The target is an Immunity protein 30 domain-containing protein from Bacillota.

Target sequence: MNIKDEIKKLQQNRLLKNEDEVINFEETIGNLLSLKDAKLIKDLCSGFDDSTNNHEVMFGLIHAIEEFEGEEGLLEMAKAIPDMLPHATDWAIILHYRILNDEPSRKLYAQVLNKVNLKAKSTIVMLLKKIKAEDPTRFETFVDQVLSSTK

Starting nanobody, numbered sequentially along the chain: EVQLLESGGGEVQPGGSLRLSCAASGFTFKYSALSWYRQAPGKQREWVSTIGWKGSTHYAESVKGRFTISRDNAKNTLYLQMSSLRAEDTAVYYCATAIGGDPIRREDEVDYWGQGTLVTVKP

Every structure and binding outcome here comes from prediction, not measurement.

## Trial 1

Problem: The starting design is the first reference. Its His58 grazes target Glu56, while Ile104, Arg106 and Asp111 contact target Glu56, His63 and Arg138, respectively. What follows from changing histidine 58 to asparagine, isoleucine 104 to lysine, arginine 106 to glycine and aspartate 111 to tyrosine?

Solution: Predicted binding is greatly reduced. The binder cannot be placed reliably, so contacts offer no explanation.

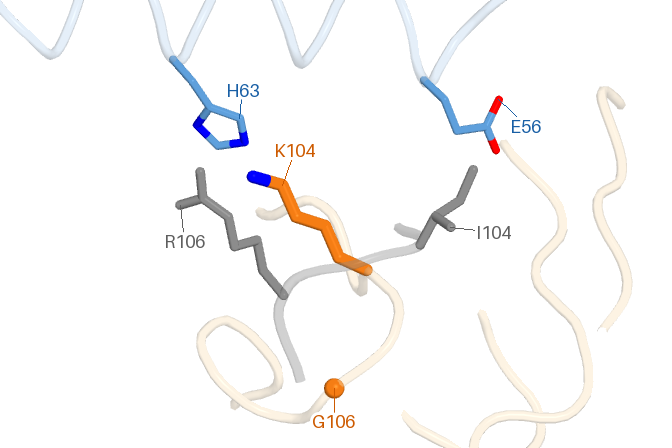
Isoleucine 104 to lysine and arginine 106 to glycine, with old side chains gray, new ones orange, and target Glu56 and His63 blue. In every panel, a dashed line is a polar contact in that particular model; the text goes by what most predictions agree on, which may be fewer bonds.

## Trial 2

Problem: Binder Phe29 and Lys30, in CDR1, make no lasting target contact. What happens on changing phenylalanine 29 to leucine and lysine 30 to arginine?

Solution: The pair is predicted to strengthen binding and enters the reference. Arg30 forms a salt bridge with target Glu134, perhaps through its longer reach, though neither substitution is tested alone.

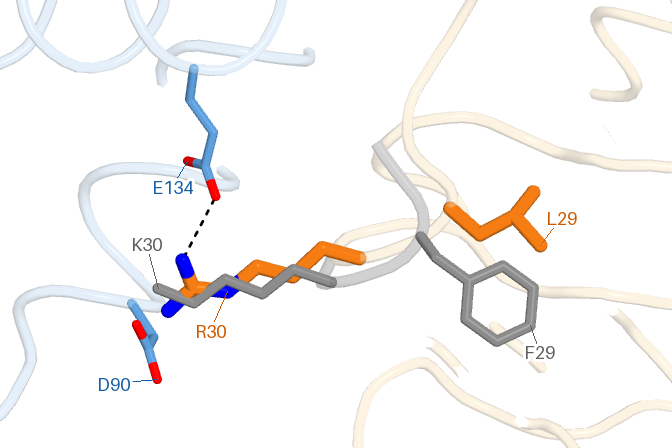
Lysine 30 to arginine and phenylalanine 29 to leucine, with target Asp90 and Glu134.

## Trial 3

Problem: In CDR2, Trp53 rests against target Phe59, Asp90, Trp91 and Ile94. How does tryptophan 53 to phenylalanine fare?

Solution: Predicted binding is improved, and Phe53 is carried forward. It touches the same residues, so the smaller ring may simply fit this largely hydrophobic patch more comfortably.

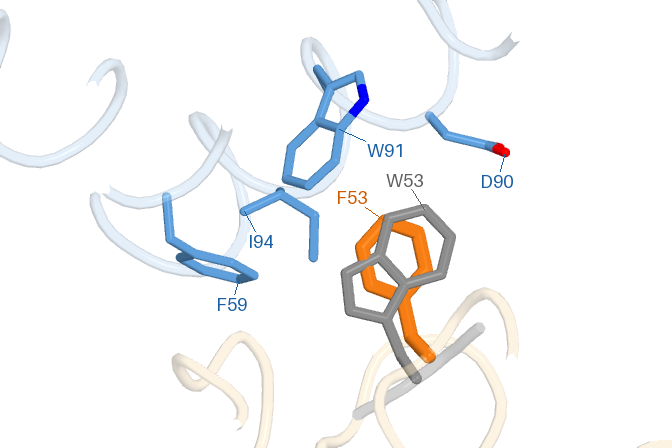
Tryptophan 53 to phenylalanine, with target Phe59, Asp90, Trp91 and Ile94.

## Trial 4

Problem: In CDR3, the Gly100 backbone hydrogen-bonds to target Arg98, and Gly101 brushes target Phe59 and Arg98. What comes of glycine 100 to phenylalanine with glycine 101 to valine?

Solution: They are predicted to weaken binding sharply, and the reference stays. No dependable pose emerges; bulky side chains may crowd the loop where it approaches the target.

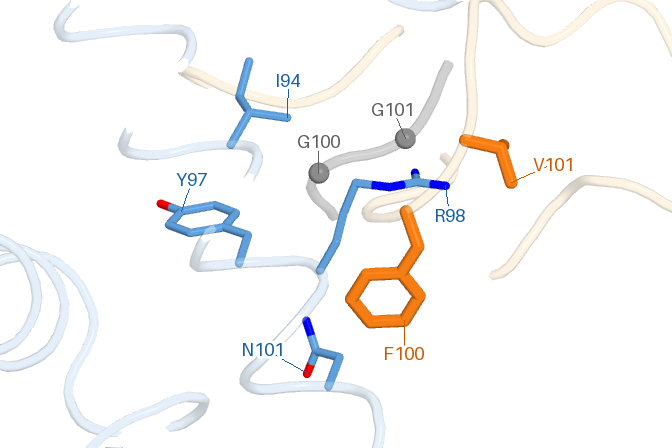
Glycine 100 to phenylalanine and glycine 101 to valine, with target Ile94, Tyr97, Arg98 and Asn101.

## Trial 5

Problem: Binder Asp102 lies against target Phe59 and hydrogen-bonds to target His63. What does aspartate 102 to glutamate do?

Solution: Predicted binding is reduced, so aspartate remains. Glu102 keeps both partners, but binder Arg30 loses its salt bridge to target Glu134. The local contacts do not explain the decline.

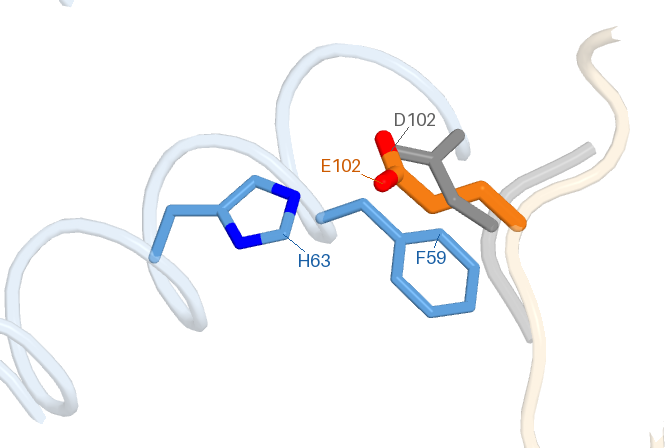
Aspartate 102 to glutamate, with target Phe59 and His63.

## Trial 6

Problem: Binder Phe53 covers the hydrophobic patch, and Tyr112 hydrogen-bonds to target Arg138. What is the effect of phenylalanine 53 to valine plus tyrosine 112 to proline?

Solution: Predicted binding falls steeply, and neither is kept. Val53 packs only against target Ile94, adding a backbone hydrogen bond to target His55, while Pro112 has no stable contact. Losing either aromatic ring could be responsible.

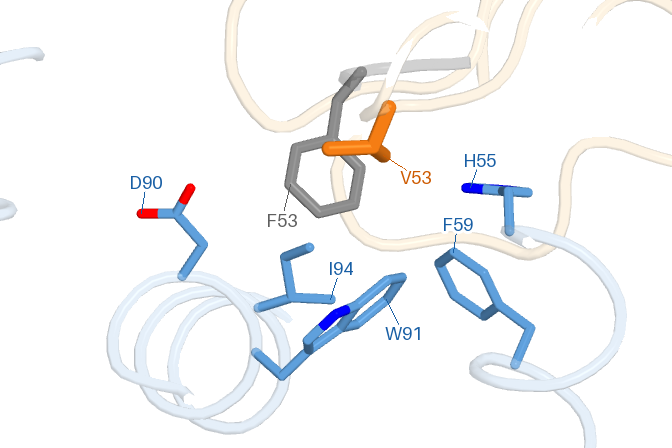
Phenylalanine 53 to valine, with target His55, Phe59, Asp90, Trp91 and Ile94.

## Trial 7

Problem: Thr28 in CDR1 meets target Asp135 through packing and a backbone hydrogen bond. How does threonine 28 to arginine compare?

Solution: It is predicted to strengthen binding and joins the reference. Arg28 keeps both contacts, while salt bridges elsewhere rearrange, with binder Arg30 losing its own. Positive charge may suit the acidic target pair Glu134 and Asp135, although Arg28 bridges to neither.

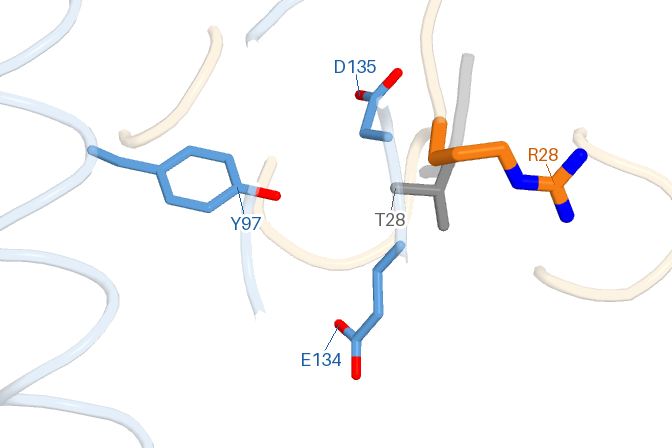
Threonine 28 to arginine, with target Tyr97, Glu134 and Asp135.

## Trial 8

Problem: Binder Phe53 occupies the hydrophobic patch, Lys54 forms a salt bridge with target Asp90, Ser56 skims target His55, and Asp102 contacts target Phe59 and His63. What results from phenylalanine 53 to valine, lysine 54 to leucine, serine 56 to glutamate and aspartate 102 to glutamate?

Solution: Predicted binding is greatly reduced, and the reference stands. The pose is uncertain, but removing both a ring and a charge partner for target Asp90 is plausibly costly.

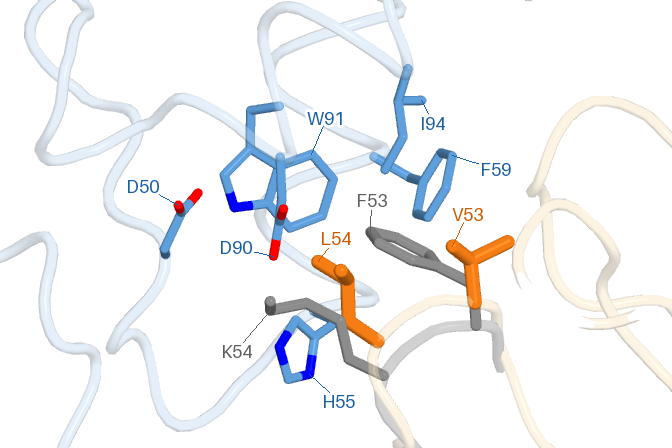
Lysine 54 to leucine and phenylalanine 53 to valine, with target residues including His55, Phe59 and Asp90.

## Trial 9

Problem: Binder Ser56 lightly touches target His55, as Gly101 does target Phe59 and Arg98. What happens with serine 56 to tyrosine and glycine 101 to asparagine?

Solution: The pair is predicted to weaken binding and is set aside. Tyr56 reaches target Asn53, while the new asparagine makes only glancing contacts. Binder Phe53 shifts from target Phe59 toward His55, which may contribute.

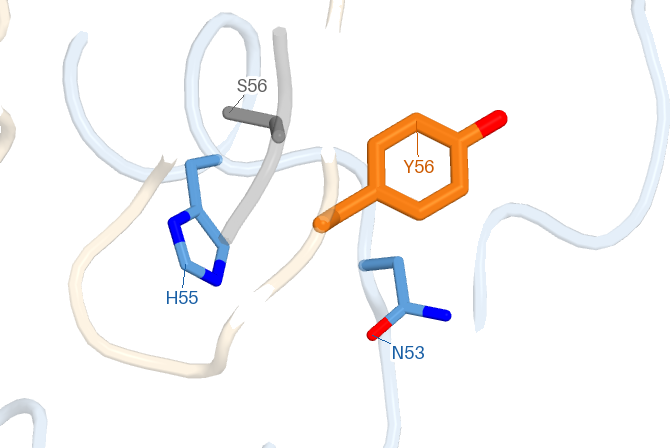
Serine 56 to tyrosine, with target Asn53 and His55.

## Trial 10

Problem: Binder Asp102 still contacts target Phe59 and His63. With Arg28 now in the reference, what does aspartate 102 to glutamate do?

Solution: Again predicted binding is reduced, leaving the reference as it is. Glu102 keeps its Phe59 contact and His63 hydrogen bond but stops packing against His63. The extra methylene may unsettle this version of the loop.

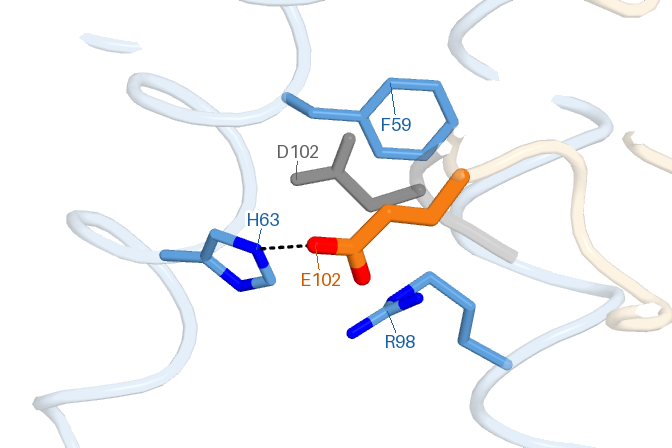
Aspartate 102 to glutamate, with target Phe59, His63 and Arg98.

## Trial 11

Problem: Binder Gly100 hydrogen-bonds through its backbone to target Arg98. How does glycine 100 to serine fare?

Solution: Predicted binding is sharply reduced, so glycine stays. Ser100 retains the bond and packs against target Tyr97 and Arg98, but binder Ile99 loses its backbone hydrogen bond to target Asn101. Even a small side chain seems to disturb the backbone's fit here.

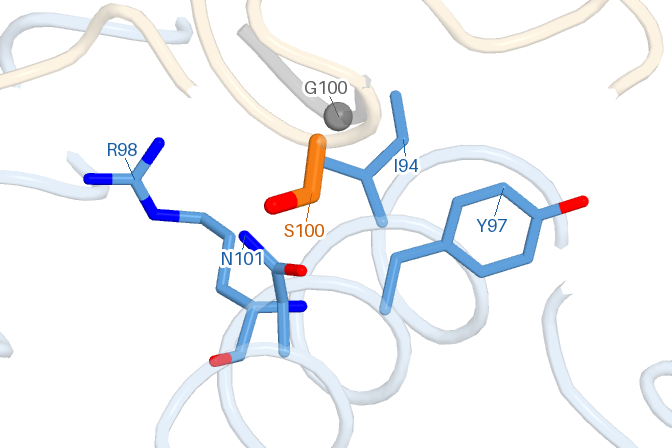
Glycine 100 to serine, with target Ile94, Tyr97, Arg98 and Asn101.

## Trial 12

Problem: Binder Arg30 grazes target Asp90 and Glu134, Ser56 and Gly101 make only faint contacts, and Asp102 engages target Phe59 and His63. What follows from arginine 30 to tyrosine, serine 56 to tyrosine, glycine 101 to asparagine and aspartate 102 to glutamate?

Solution: Predicted binding is improved, and all four enter the reference. Tyr30 lies against target Glu134, and Tyr56 against target Asn53 and His55. Glu102 now hydrogen-bonds to target His55, while binder Asn101 stays peripheral. Three of these substitutions appeared in losing trials, so either Tyr30 outweighs them or the combination fits differently.

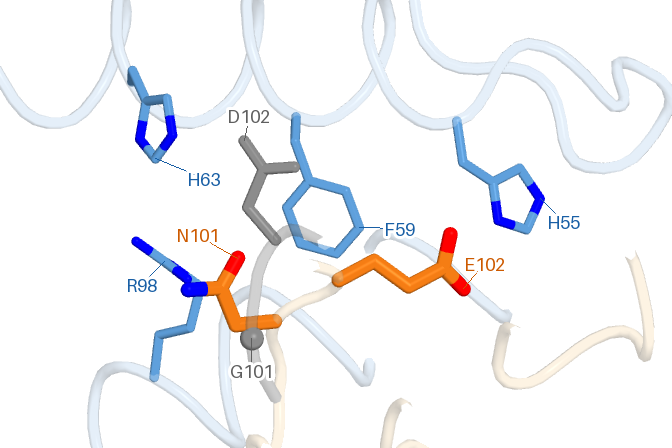
Aspartate 102 to glutamate and glycine 101 to asparagine, with target His55, Phe59, His63 and Arg98.

## Trial 13

Problem: Binder Tyr30 touches target Glu134, Tyr56 touches target Asn53 and His55, Gly100 bonds to target Arg98, and Arg106 pairs with target Glu56. What comes of tyrosine 30 to arginine, tyrosine 56 to histidine, glycine 100 to glutamine and arginine 106 to lysine?

Solution: The set is predicted to weaken binding greatly and is dropped. Arg30 pairs with target Asp90, His56 hydrogen-bonds to target His55, and Lys106 loses contact. Gln100 keeps the backbone bond, yet trial 11 makes it a likely contributor.

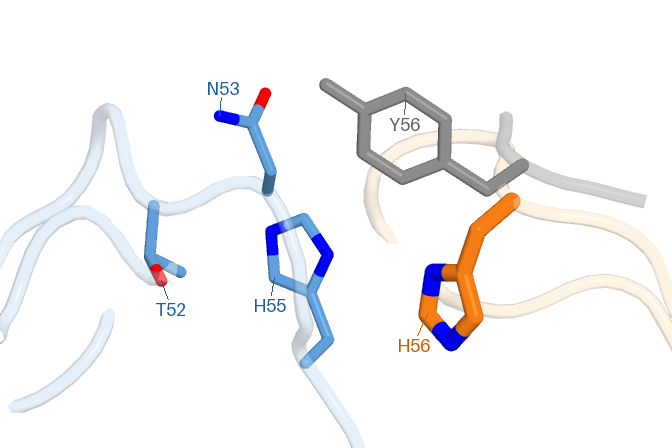
Tyrosine 56 to histidine, with target Thr52, Asn53 and His55.

## Trial 14

Problem: Binder Tyr30 contacts target Glu134, binder Asn101 brushes target Phe59 and Arg98, and Glu102 and Tyr112 hydrogen-bond to target His55 and Arg138, respectively. What about tyrosine 30 to phenylalanine, asparagine 101 to arginine, glutamate 102 to arginine and tyrosine 112 to phenylalanine?

Solution: Predicted binding drops far below the reference, and none is retained. With no trustworthy pose, crowding or repulsion between the new arginines and target Arg98 is only a guess.

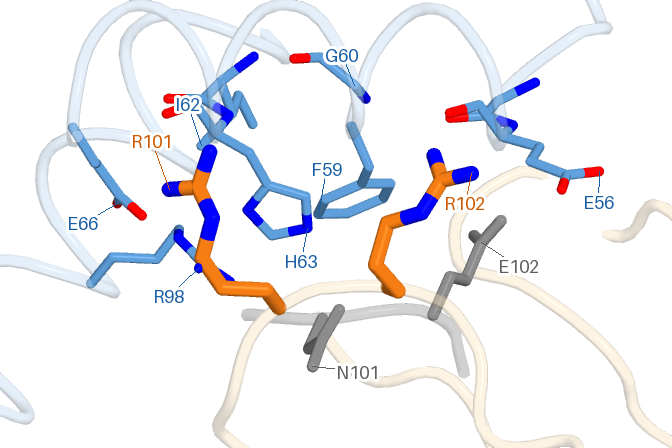
Glutamate 102 to arginine and asparagine 101 to arginine, overlaid on the reference pose, with target residues including His55, Phe59, His63 and Arg98.

## Trial 15

Problem: Binder Phe53 contacts target His55, Phe59, Asp90, Trp91 and Ile94, whereas Pro103 has no steady partner. What is the effect of phenylalanine 53 to tryptophan with proline 103 to glycine?

Solution: Predicted binding is greatly reduced, and both are discarded. Trp53 misses target Phe59, and Gly103 gains no contact. Trial 3 already favors phenylalanine, and glycine may also loosen a loop that proline stiffens.

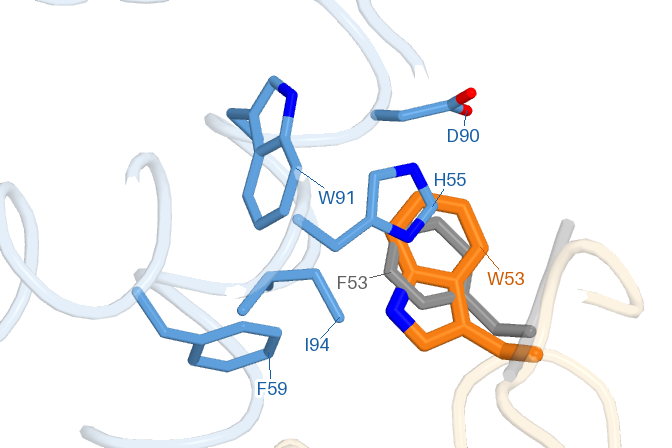
Phenylalanine 53 to tryptophan, with target His55, Phe59, Asp90, Trp91 and Ile94.

## Trial 16

Problem: Binder Tyr30 rests against target Glu134. What does tyrosine 30 to lysine do?

Solution: It is predicted to weaken binding severely, so tyrosine remains. Lys30 forms a salt bridge with Glu134, while binder Phe53 loses target Phe59. Ring packing seems worth more here than a charge pair, perhaps because charged groups must shed water to meet.

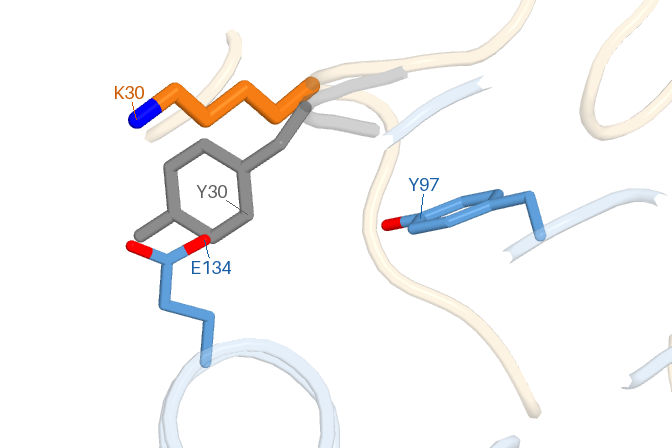
Tyrosine 30 to lysine, with target Tyr97 and Glu134.

## Trial 17

Problem: Binder Arg106 forms a salt bridge with target Glu56. How does arginine 106 to histidine compare?

Solution: Predicted binding is essentially unchanged, and the reference keeps arginine. His106 makes no lasting contact, suggesting that this salt bridge adds little.

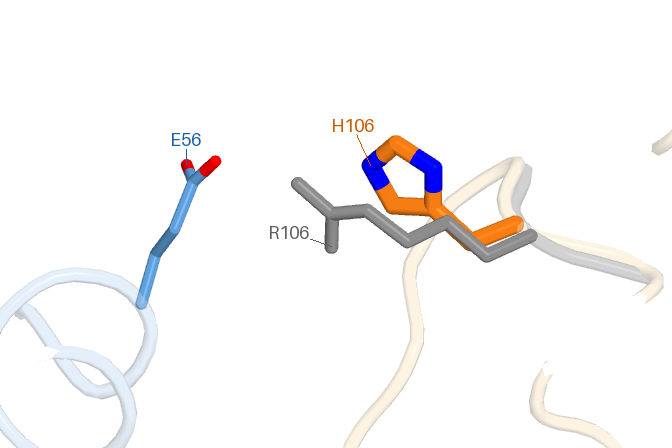
Arginine 106 to histidine, with target Glu56.

## What the target wants

The best design comes from trial 12, with predicted binding greatly improved over the start. It carries the new residues Arg28, Leu29, Tyr30, Phe53, Tyr56, Asn101 and Glu102.

Final sequence: EVQLLESGGGEVQPGGSLRLSCAASGFRLYYSALSWYRQAPGKQREWVSTIGFKGYTHYAESVKGRFTISRDNAKNTLYLQMSSLRAEDTAVYYCATAIGNEPIRREDEVDYWGQGTLVTVKP

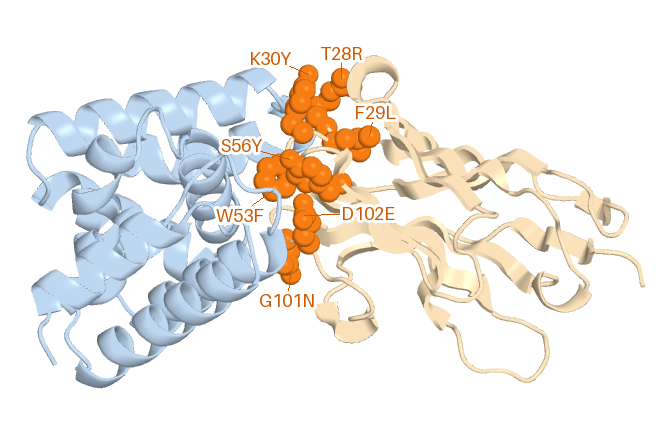
The final complex, with the target pale blue, the binder pale orange and the substituted side chains as orange spheres.

In CDR1, the predictions favor arginine at 28 beside target Asp135 and tyrosine at 30 against target Glu134. In CDR2, they favor phenylalanine at 53 on target Phe59, Trp91 and Ile94. In CDR3, they favor glycine at 100, its backbone bonded to target Arg98. Binder Tyr56, Asn101 and Glu102 are supported only together with Tyr30.

The modelled interface also rests on binder Tyr31 and Lys54 at target Asp90, Ile99 at target Tyr97, and Tyr112 at target Arg138, though no trial isolates them. The predictions argue against any side chain at binder position 100 and against lysine at 30. Less directly, they discourage valine at 53, arginines at 101 and 102, and glycine at 103.